The target is a Terriglobus roseus response regulator with CheY-like receiver, AAA-type ATPase and DNA-binding domains.

Target sequence, possibly a single domain: MQFTGVRAFVVDDDVIVASTLAAILRLHGFAVRYYIDPTEALADALVDPPNLLVSDVIMPILSGIDLALQIKALCPDCKILLFSGQADTVDFVQDAQRVDANLHIMPKPMKPSMLLEVISQKLMQN

Starting nanobody, numbered sequentially along the chain: QVQLVESGGGLVQAGGSLRLSCAASGSISSANAVGWYRQAPGKQRELVAAILVRDLILYADSVKGRFTLSRDNAKNTVYLQMNSLKPEDTAVYYCNVRRGTNYWGQGTQVTVSS

Here is the predicted structure of the unmutated complex.
Amino acid sequence: MQFTGVRAFVVDDDVIVASTLAAILRLHGFAVRYYIDPTEALADALVDPPNLLVSDVIMPILSGIDLALQIKALCPDCKILLFSGQADTVDFVQDAQRVDANLHIMPKPMKPSMLLEVISQKLMQN
Amino acid sequence: QVQLVESGGGLVQAGGSLRLSCAASGSISSANAVGWYRQAPGKQRELVAAILVRDLILYADSVKGRFTLSRDNAKNTVYLQMNSLKPEDTAVYYCNVRRGTNYWGQGTQVTVSS
């Protein structure tokens, strides 16, 4: 499946994780920018918001949940995928539901093929 | 529809200060973002500062510590206090309000002489 023309932001404070996810998405046709600082992702989204945000939840300065809240306010059609090694905690689930009732946090690590399948399903949701 | 009118631009010497104002014809308290952009000749428009939802404020790195963004919701007005101005701050400054769509002012010229 090729996702040509789909703009994605990848945000993770670990540069290896962010750049690796960005490379995987680019191989499948996404136009990707990656960020280790979520406030830089926000500054760019103010100018040109993405179609897809893929973000870690736990990051310094601004959490992935708070980042998703800000981006959905700027672009309600943006699809959000959050990752955490703590995805089974009640607090994270409740915070994610504040952003979008259909939003959920995916566990880390995840196989690239499963990641792309989840992204494909979210992008096909209208 | 929201109309935006900027004021407070002008010519100032390096190290000086200016205060930009942007009067909005409608409420800014429910906006997704309010702030200022600037565009120098031959360059792309760039973010200067914005107030986002939940009162998160972003500043461009080039202006941090020198510029202060604020708003007065009762007057539907956005302010940019610009201190320690440098020649590279010379640009047309545009007010922006994002409420479902982007609303832009006509721009106000700021010129900083060396």
């Amino acid at each position: 499946m090729q996702f040509t023309g789909v703009r994605a932001f990848v945000v993770d404070d670990d540069v290896i994780v962010a750049s690796t996810l960005a490379a995987i998405l680019r191989l499948h046709g996404f136009a990707v920018r990656y960020y280790i600082d979520p406030t830089e992702a926000l500054a760019d989204a103010l100018v040109d918001p993405p179609n897809l945000l893929v973000s870690d939840v736990i990051m310094p300065i601004l959490s992935g949940i708070d980042l998703a809240l800000q981006i959905k306010a700027l672009c309600p059609d943006c699809k959000i995928l959050l990752f955490s090694g703590q995805a089974d905690t009640v607090d994270f689930v409740q915070d994610a539901q504040r952003v979008d009732a259909n939003l959920h946090i995916m566990p880390k690590p995840m196989k690239p093929s499963m990641l792309l399948e989840v992204i494909s399903q979210k992008l096909m949701q209208n | 529809q929201v109309q935006l009118v900027e004021s407070g631009g002008g010519l100032v010497q390096a190290g000086g200060s200016l205060r930009l104002s942007c009067a909005a014809s409608g409420s800014i308290s429910s906006a997704n973002a309010v702030g200022w952009y600037r565009q120098a000749p031959g360059k792309q428009r760039e973010l200067v500062a914005a107030i986002l939802v939940r009162d998160l404020i972003l500043y461009a790195d080039s202006v941090k510590g020198r510029f202060t963004l604020s708003r007065d919701n009762a007057k539907n007005t956005v302010y940019l206090q610009m201190n320690s101005l440098k020649p590279e701050d010379t640009a047309v400054y545009y007010c922006n309000v994002r409420r479902g769509t982007n609303y832009w002012g006509q721009g106000t010229q700021v010129t900083v002489s060396s």

All structures are computed, and each effect reflects a prediction of interface quality rather than a measurement.

## Round 1

The binder receives A33V in CDR1 and L52Q and L56F in CDR2. A33 grazes target L46 and L74, L52 rests on L42, L46 and Q70, and L56 meets Q70. Predicted affinity falls sharply, with no reliable pose. Polar glutamine may suit the target's leucines poorly.

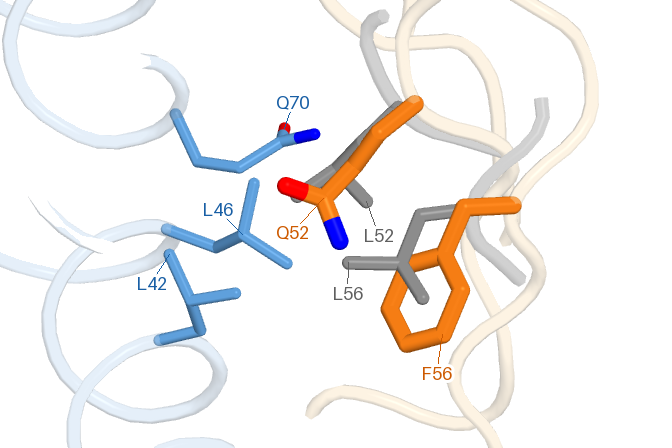
L52Q and L56F overlaid on the earlier pose near target L42, L46 and Q70, with old side chains gray, new ones orange and target residues blue. These views use one predicted model apiece and draw its polar contacts as dashes; a bond that most other predictions lack is treated as absent in the text.

## Round 2

The binder changes are N32S, V53I and L58Y. N32 hydrogen-bonds to target A73's backbone, V53 touches A73 and bonds through its backbone to Q70, and L58 covers T39 and L42. The set is predicted to be helpful and is carried forward. S32 loses its hydrogen bond but reaches L74, I53 adds packing against Q70, and Y58 moves to A43. Broader packing may explain the gain.

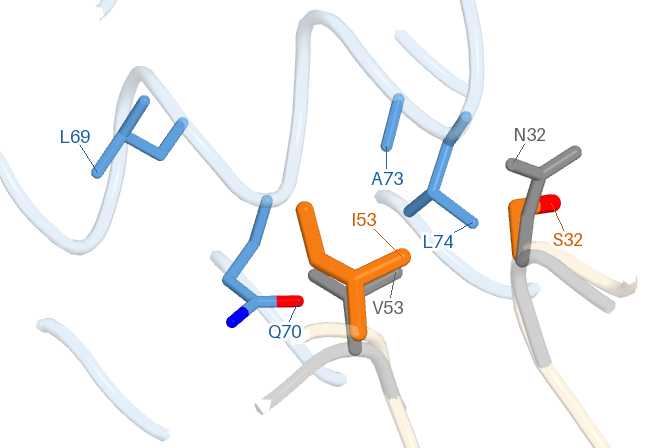
V53I and N32S beside target Q70, A73 and L74.

## Round 3

I53W, Y58R and R98N replace binder residues touching target Q70 and A73, A43, and L74, respectively. Binder R98, in CDR3, also hydrogen-bonds to the L46 and L74 backbones. Predicted affinity falls and the pose shifts. W53 reaches L42, I61 and L62, and R58 forms a salt bridge with D44, but the shorter N98 loses both hydrogen bonds, which may outweigh these additions.

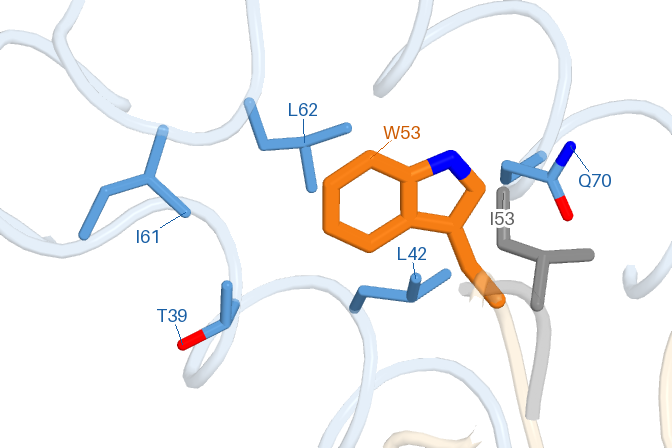
I53W near target L42, I61, L62 and Q70, with the old binder overlaid on the new pose.

## Round 4

S32G and Y58W alter the binder's contacts with target A73, L74 and A43, while R98N replaces the backbone-binding arginine. Predicted affinity drops steeply. W58 spans T39, L42 and A43, and G32 bonds to Q70, but N98 retains only its L46 hydrogen bond and L74 contact. Lost packing at binder positions 32 and 56 may contribute.

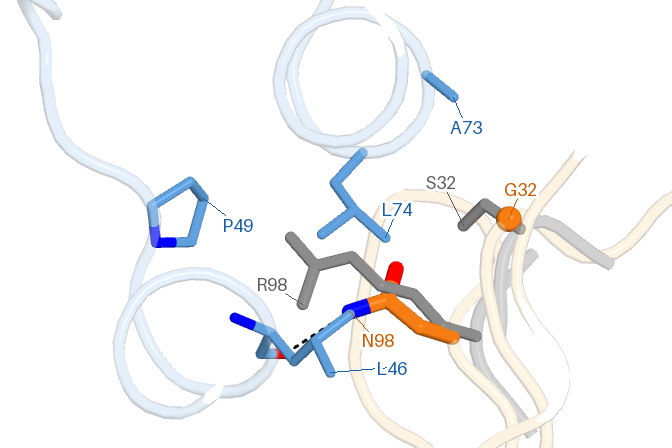
R98N and S32G near target L46, A73 and L74.

## Round 5

This variant combines I53F, R54Q and R98M. Binder I53 touches target Q70 and A73, R54 lies near the target's like-charged R98, and binder R98 bonds to L46 and L74. The combination is predicted to be very harmful, leaving no dependable pose. Methionine cannot make arginine's side-chain hydrogen bonds, perhaps outweighing any relief of charge repulsion.

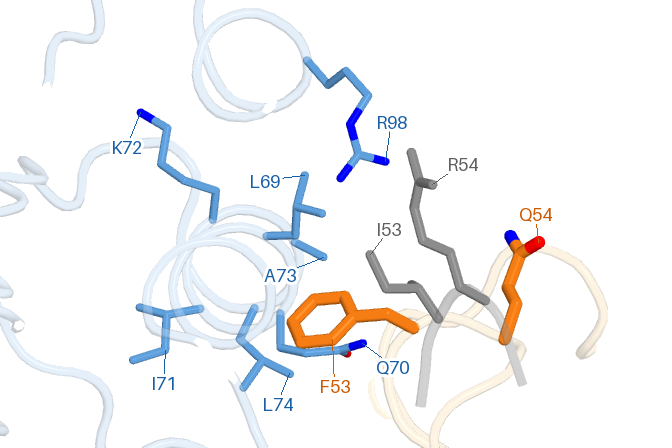
I53F and R54Q overlaid on the earlier pose near target Q70, A73 and R98.

## Round 6

CDR2 receives A50Q, I53D, L56F and Y58M. Binder A50 skims target L46, I53 and L56 contact Q70, and Y58 meets A43. Predicted affinity falls far, and placement is uncertain. Glutamine may crowd L46, while aspartate puts charge where a nonpolar side chain packed.

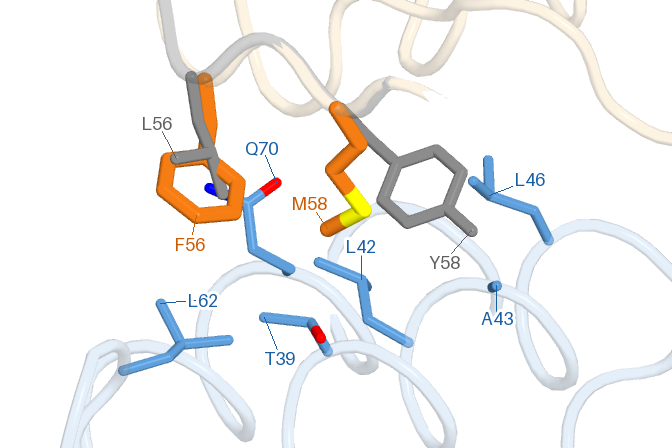
L56F and Y58M overlaid on the earlier pose near target L42, A43 and Q70.

## Round 7

A33L, I53T, Y58F and R98L alter binder residues facing target L46, L74, Q70, A73 and A43. A large fall in predicted affinity follows, without a trustworthy pose. Leucine may be too bulky at 33 and cannot supply the arginine's hydrogen bonds at 98.

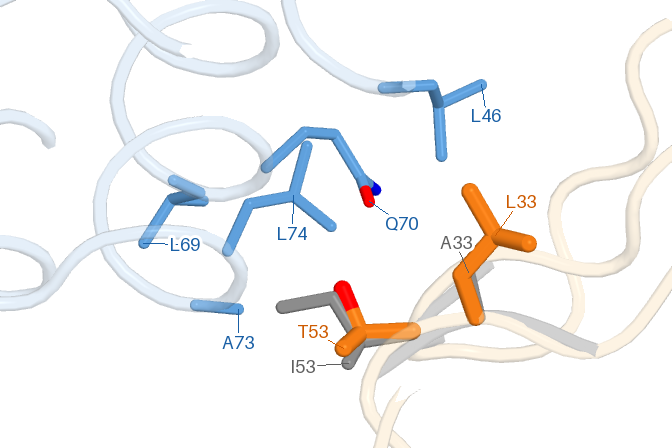
I53T and A33L overlaid on the earlier pose near target L46, Q70 and A73.

## Round 8

The binder takes S32D, L52F, I53L and Y58R. S32 touches target A73 and L74, L52 touches L42 and L46, I53 meets Q70 and A73, and Y58 meets A43. Together they are predicted to be strongly harmful, and no pose is convincing. Two new charges beside nonpolar surface are a possible cause.

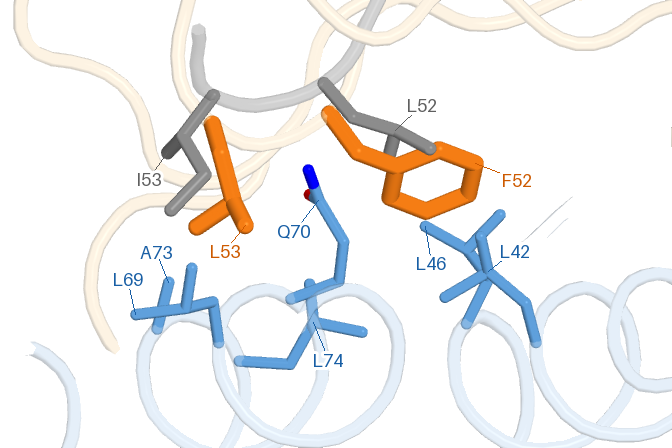
L52F and I53L overlaid on the earlier pose near target L42, L46 and Q70.

## Round 9

The changes are S32L, A33R, L56I and R99T. Binder S32 and A33 border target L74, L56 touches Q70, and R99 has no persistent partner. Predicted affinity falls heavily, with the pose unresolved. A long, charged arginine at 33 may fit badly beside L46 and L74.

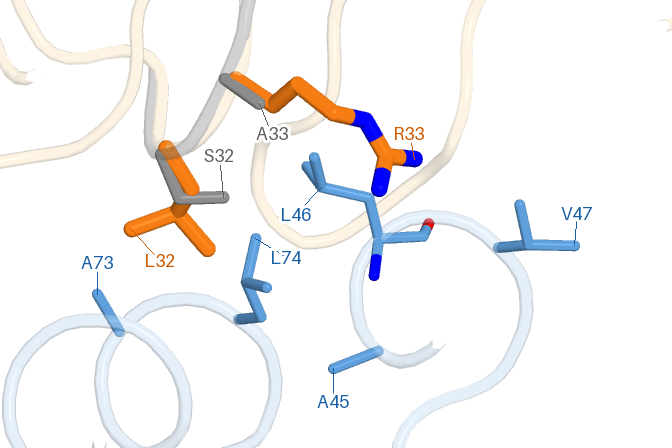
S32L and A33R overlaid on the earlier pose near target L46, A73 and L74.

## Round 10

S30N, S32Q, L52F and Y58L are applied together. Binder S30 has no lasting contact, S32 touches target A73 and L74, L52 touches L42 and L46, and Y58 meets A43. Predicted affinity rises greatly, making this the best design so far.

Q32 and F52 keep their predecessors' partners, L58 returns to T39 and L42, and N30 stays free. Binder A33 now packs against L46, and framework Y37 against L46 and V47, although binder L47 leaves L46 and I53 loses its Q70 packing. A closer nonpolar fit around L46 is plausible, but F52 also appeared in round 8 and cannot take sole credit.

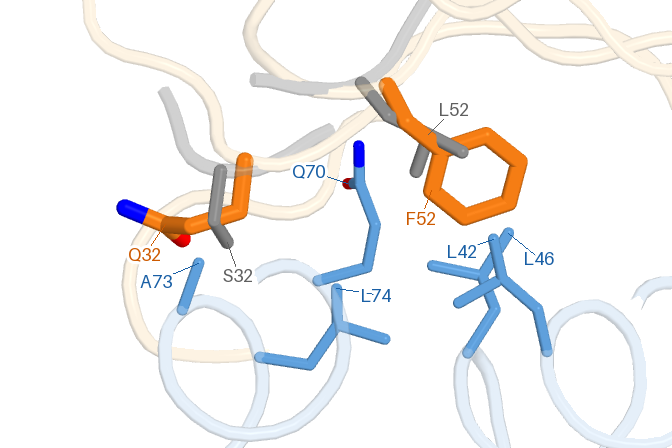
L52F and S32Q beside target L42, L46, A73 and L74.

## Round 11

A33G, I53V, L58S and R98T shorten binder side chains touching target L46, A73, T39, L42 and L74. The modelled complex becomes uncertain and predicted affinity plunges. The smaller residues probably give up both nonpolar coverage and the arginine's hydrogen bonds.

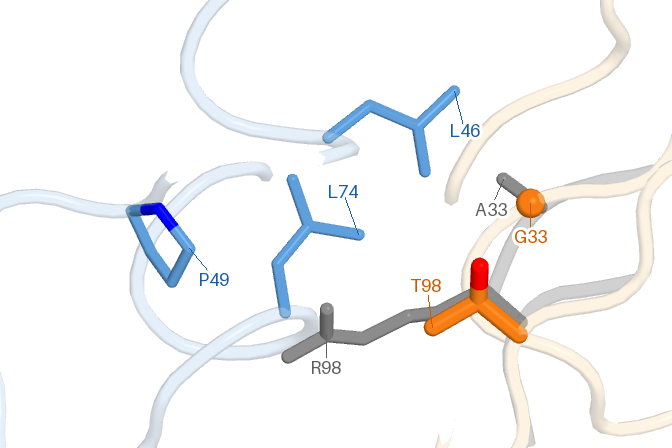
R98T and A33G overlaid on the earlier pose near target L46 and L74.

## Round 12

This round tests F52S, I53L, R98G and N102S. Binder F52 covers target L42 and L46, I53 touches A73, and CDR3 residues R98 and N102 both bond to the L46 backbone. The set is predicted to be severely harmful, with no credible pose. It likely strips both packing and hydrogen bonds from L46.

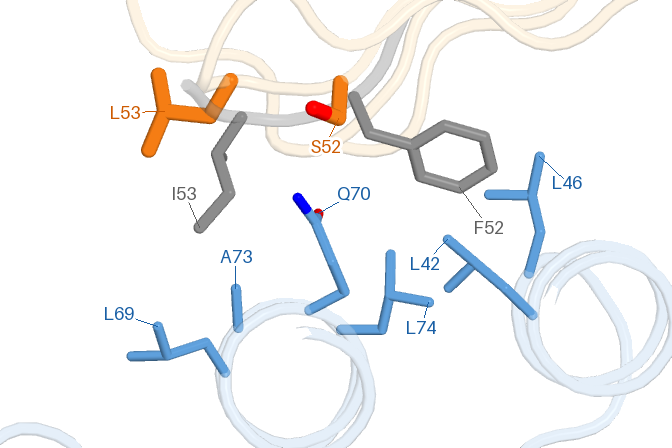
F52S and I53L overlaid on the earlier pose near target L42, L46 and A73.

## Round 13

The binder receives Q32N, F52L and R99L. Q32 touches target A73 and L74, F52 covers L42 and L46, and R99 lacks a stable contact. Predicted affinity falls. N32 no longer reaches L74, L52 adds Q70, and L99 stays free. Binder A33 and Y37 lose the packing gained in round 10, which a new Y37 hydrogen bond to the L46 backbone apparently fails to offset.

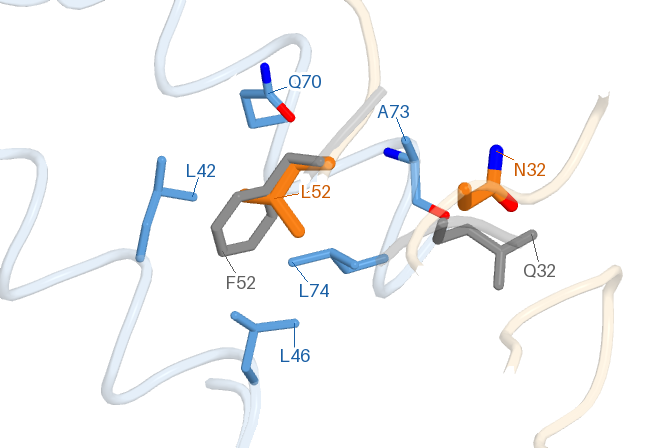
F52L and Q32N beside target L42, L46, A73 and L74.

## Round 14

F52G, I53M, L56R and N96Q replace binder residues touching target L42 and L46, A73, Q70, and, faintly, L46, respectively. Predicted affinity is much lower, and the binder docks differently. R56 bonds to the L46 and V47 backbones, while G52, M53 and Q96 only graze the target. Removing the aromatic ring may undermine the earlier pose.

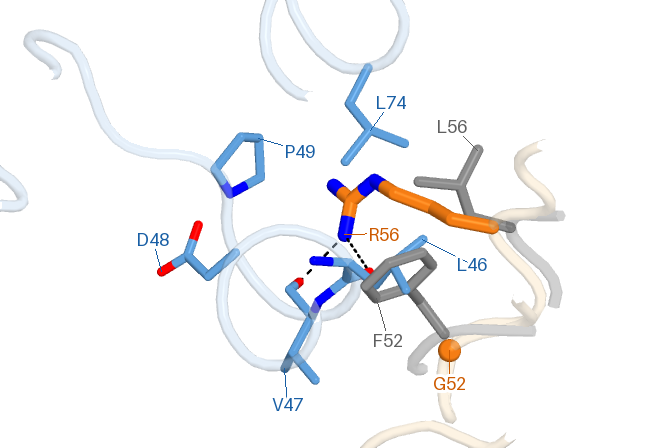
L56R and F52G near target L46, V47 and P49, with the old binder overlaid on the new pose.

## Round 15

Q32Y, A50W and F52Y enlarge the binder where it meets target A73, L74, L42 and L46; A50 only brushes L46. The changes are predicted to be highly harmful and yield no reliable pose. Tryptophan may not fit in alanine's space, and tyrosine at 52 brings a hydroxyl near the leucines.

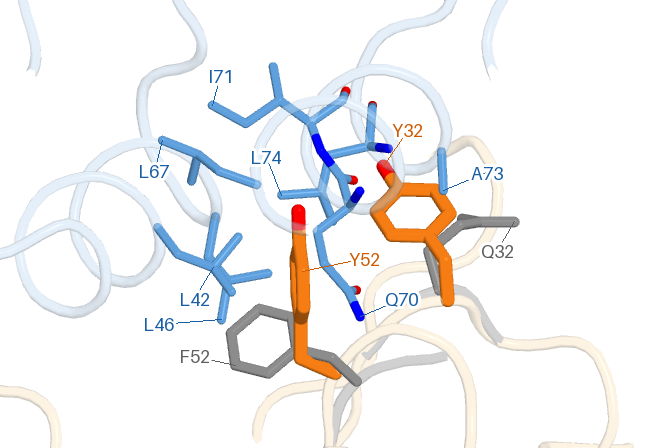
F52Y and Q32Y overlaid on the earlier pose near target L42, L46 and A73.

## Round 16

I53V, R98G and N102W alter the binder's contact with target A73 and both CDR3 residues bonded to the L46 backbone. Predicted affinity falls markedly, leaving placement doubtful. Valine at 53 supported a pose in the starting design, so the CDR3 changes are the likelier cause.

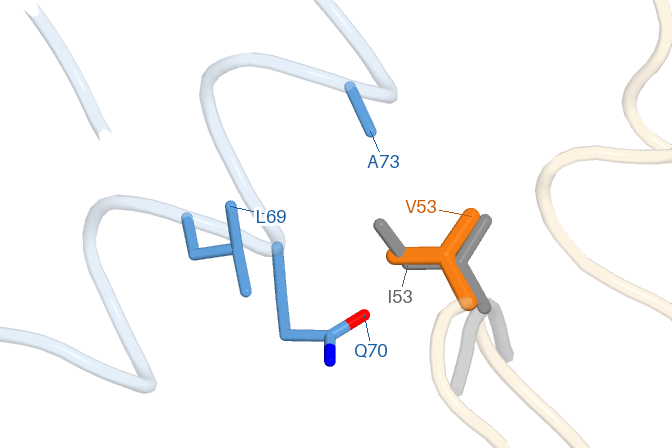
I53V beside target L69, Q70 and A73.

## Round 17

The changes are R54V, L58M and R98N. Binder R54 sits near target R98, L58 covers T39 and L42, and binder R98 bonds to L46 and L74. Again predicted affinity drops sharply, with no dependable pose. As in rounds 3 and 4, asparagine may be too short to bridge both backbone sites.

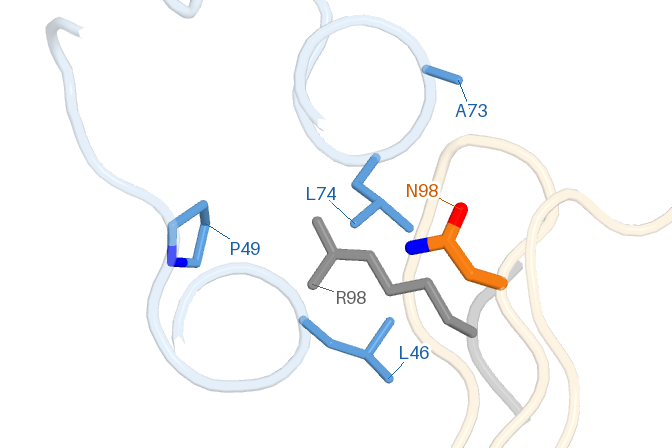
R98N near target L46, A73 and L74.

## What the predictions favor

The best design overall comes from round 10. It differs from the start by S30N, N32Q, L52F and V53I, with much higher predicted affinity and a confidently modelled interface.

Final sequence: QVQLVESGGGLVQAGGSLRLSCAASGSISNAQAVGWYRQAPGKQRELVAAIFIRDLILYADSVKGRFTLSRDNAKNTVYLQMNSLKPEDTAVYYCNVRRGTNYWGQGTQVTVSS

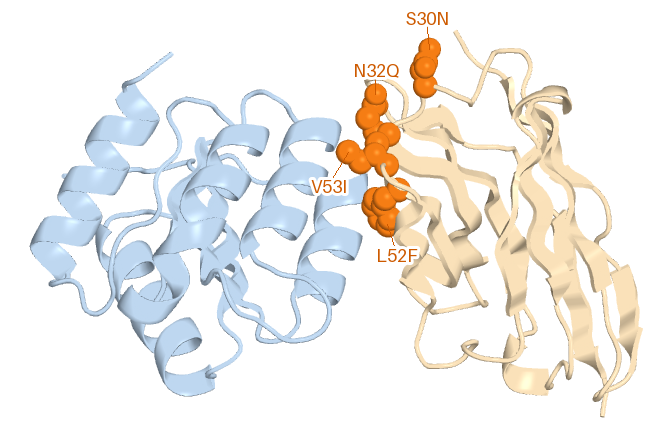
The final complex, with the target pale blue, the binder pale orange and side chains that differ from the start as orange spheres.

The predictions favor nonpolar coverage of the target's helical surface around L42, L46 and V47, supplied by binder F52, L58, A33 and Y37. Along target Q70, A73 and L74, they favor aliphatic residues at 53 and 56, a backbone hydrogen bond from 53, and a neutral residue such as glutamine at 32. Binder R98 and N102 supply hydrogen bonds to the target backbone, and every variant replacing R98 fares worse.

The patterns to avoid are added bulk at binder 33 or 50, small or polar residues at 52, acidic residues at 32 or 53, and loss of the CDR3 hydrogen bonds. Because every round combines changes, these preferences remain inferences.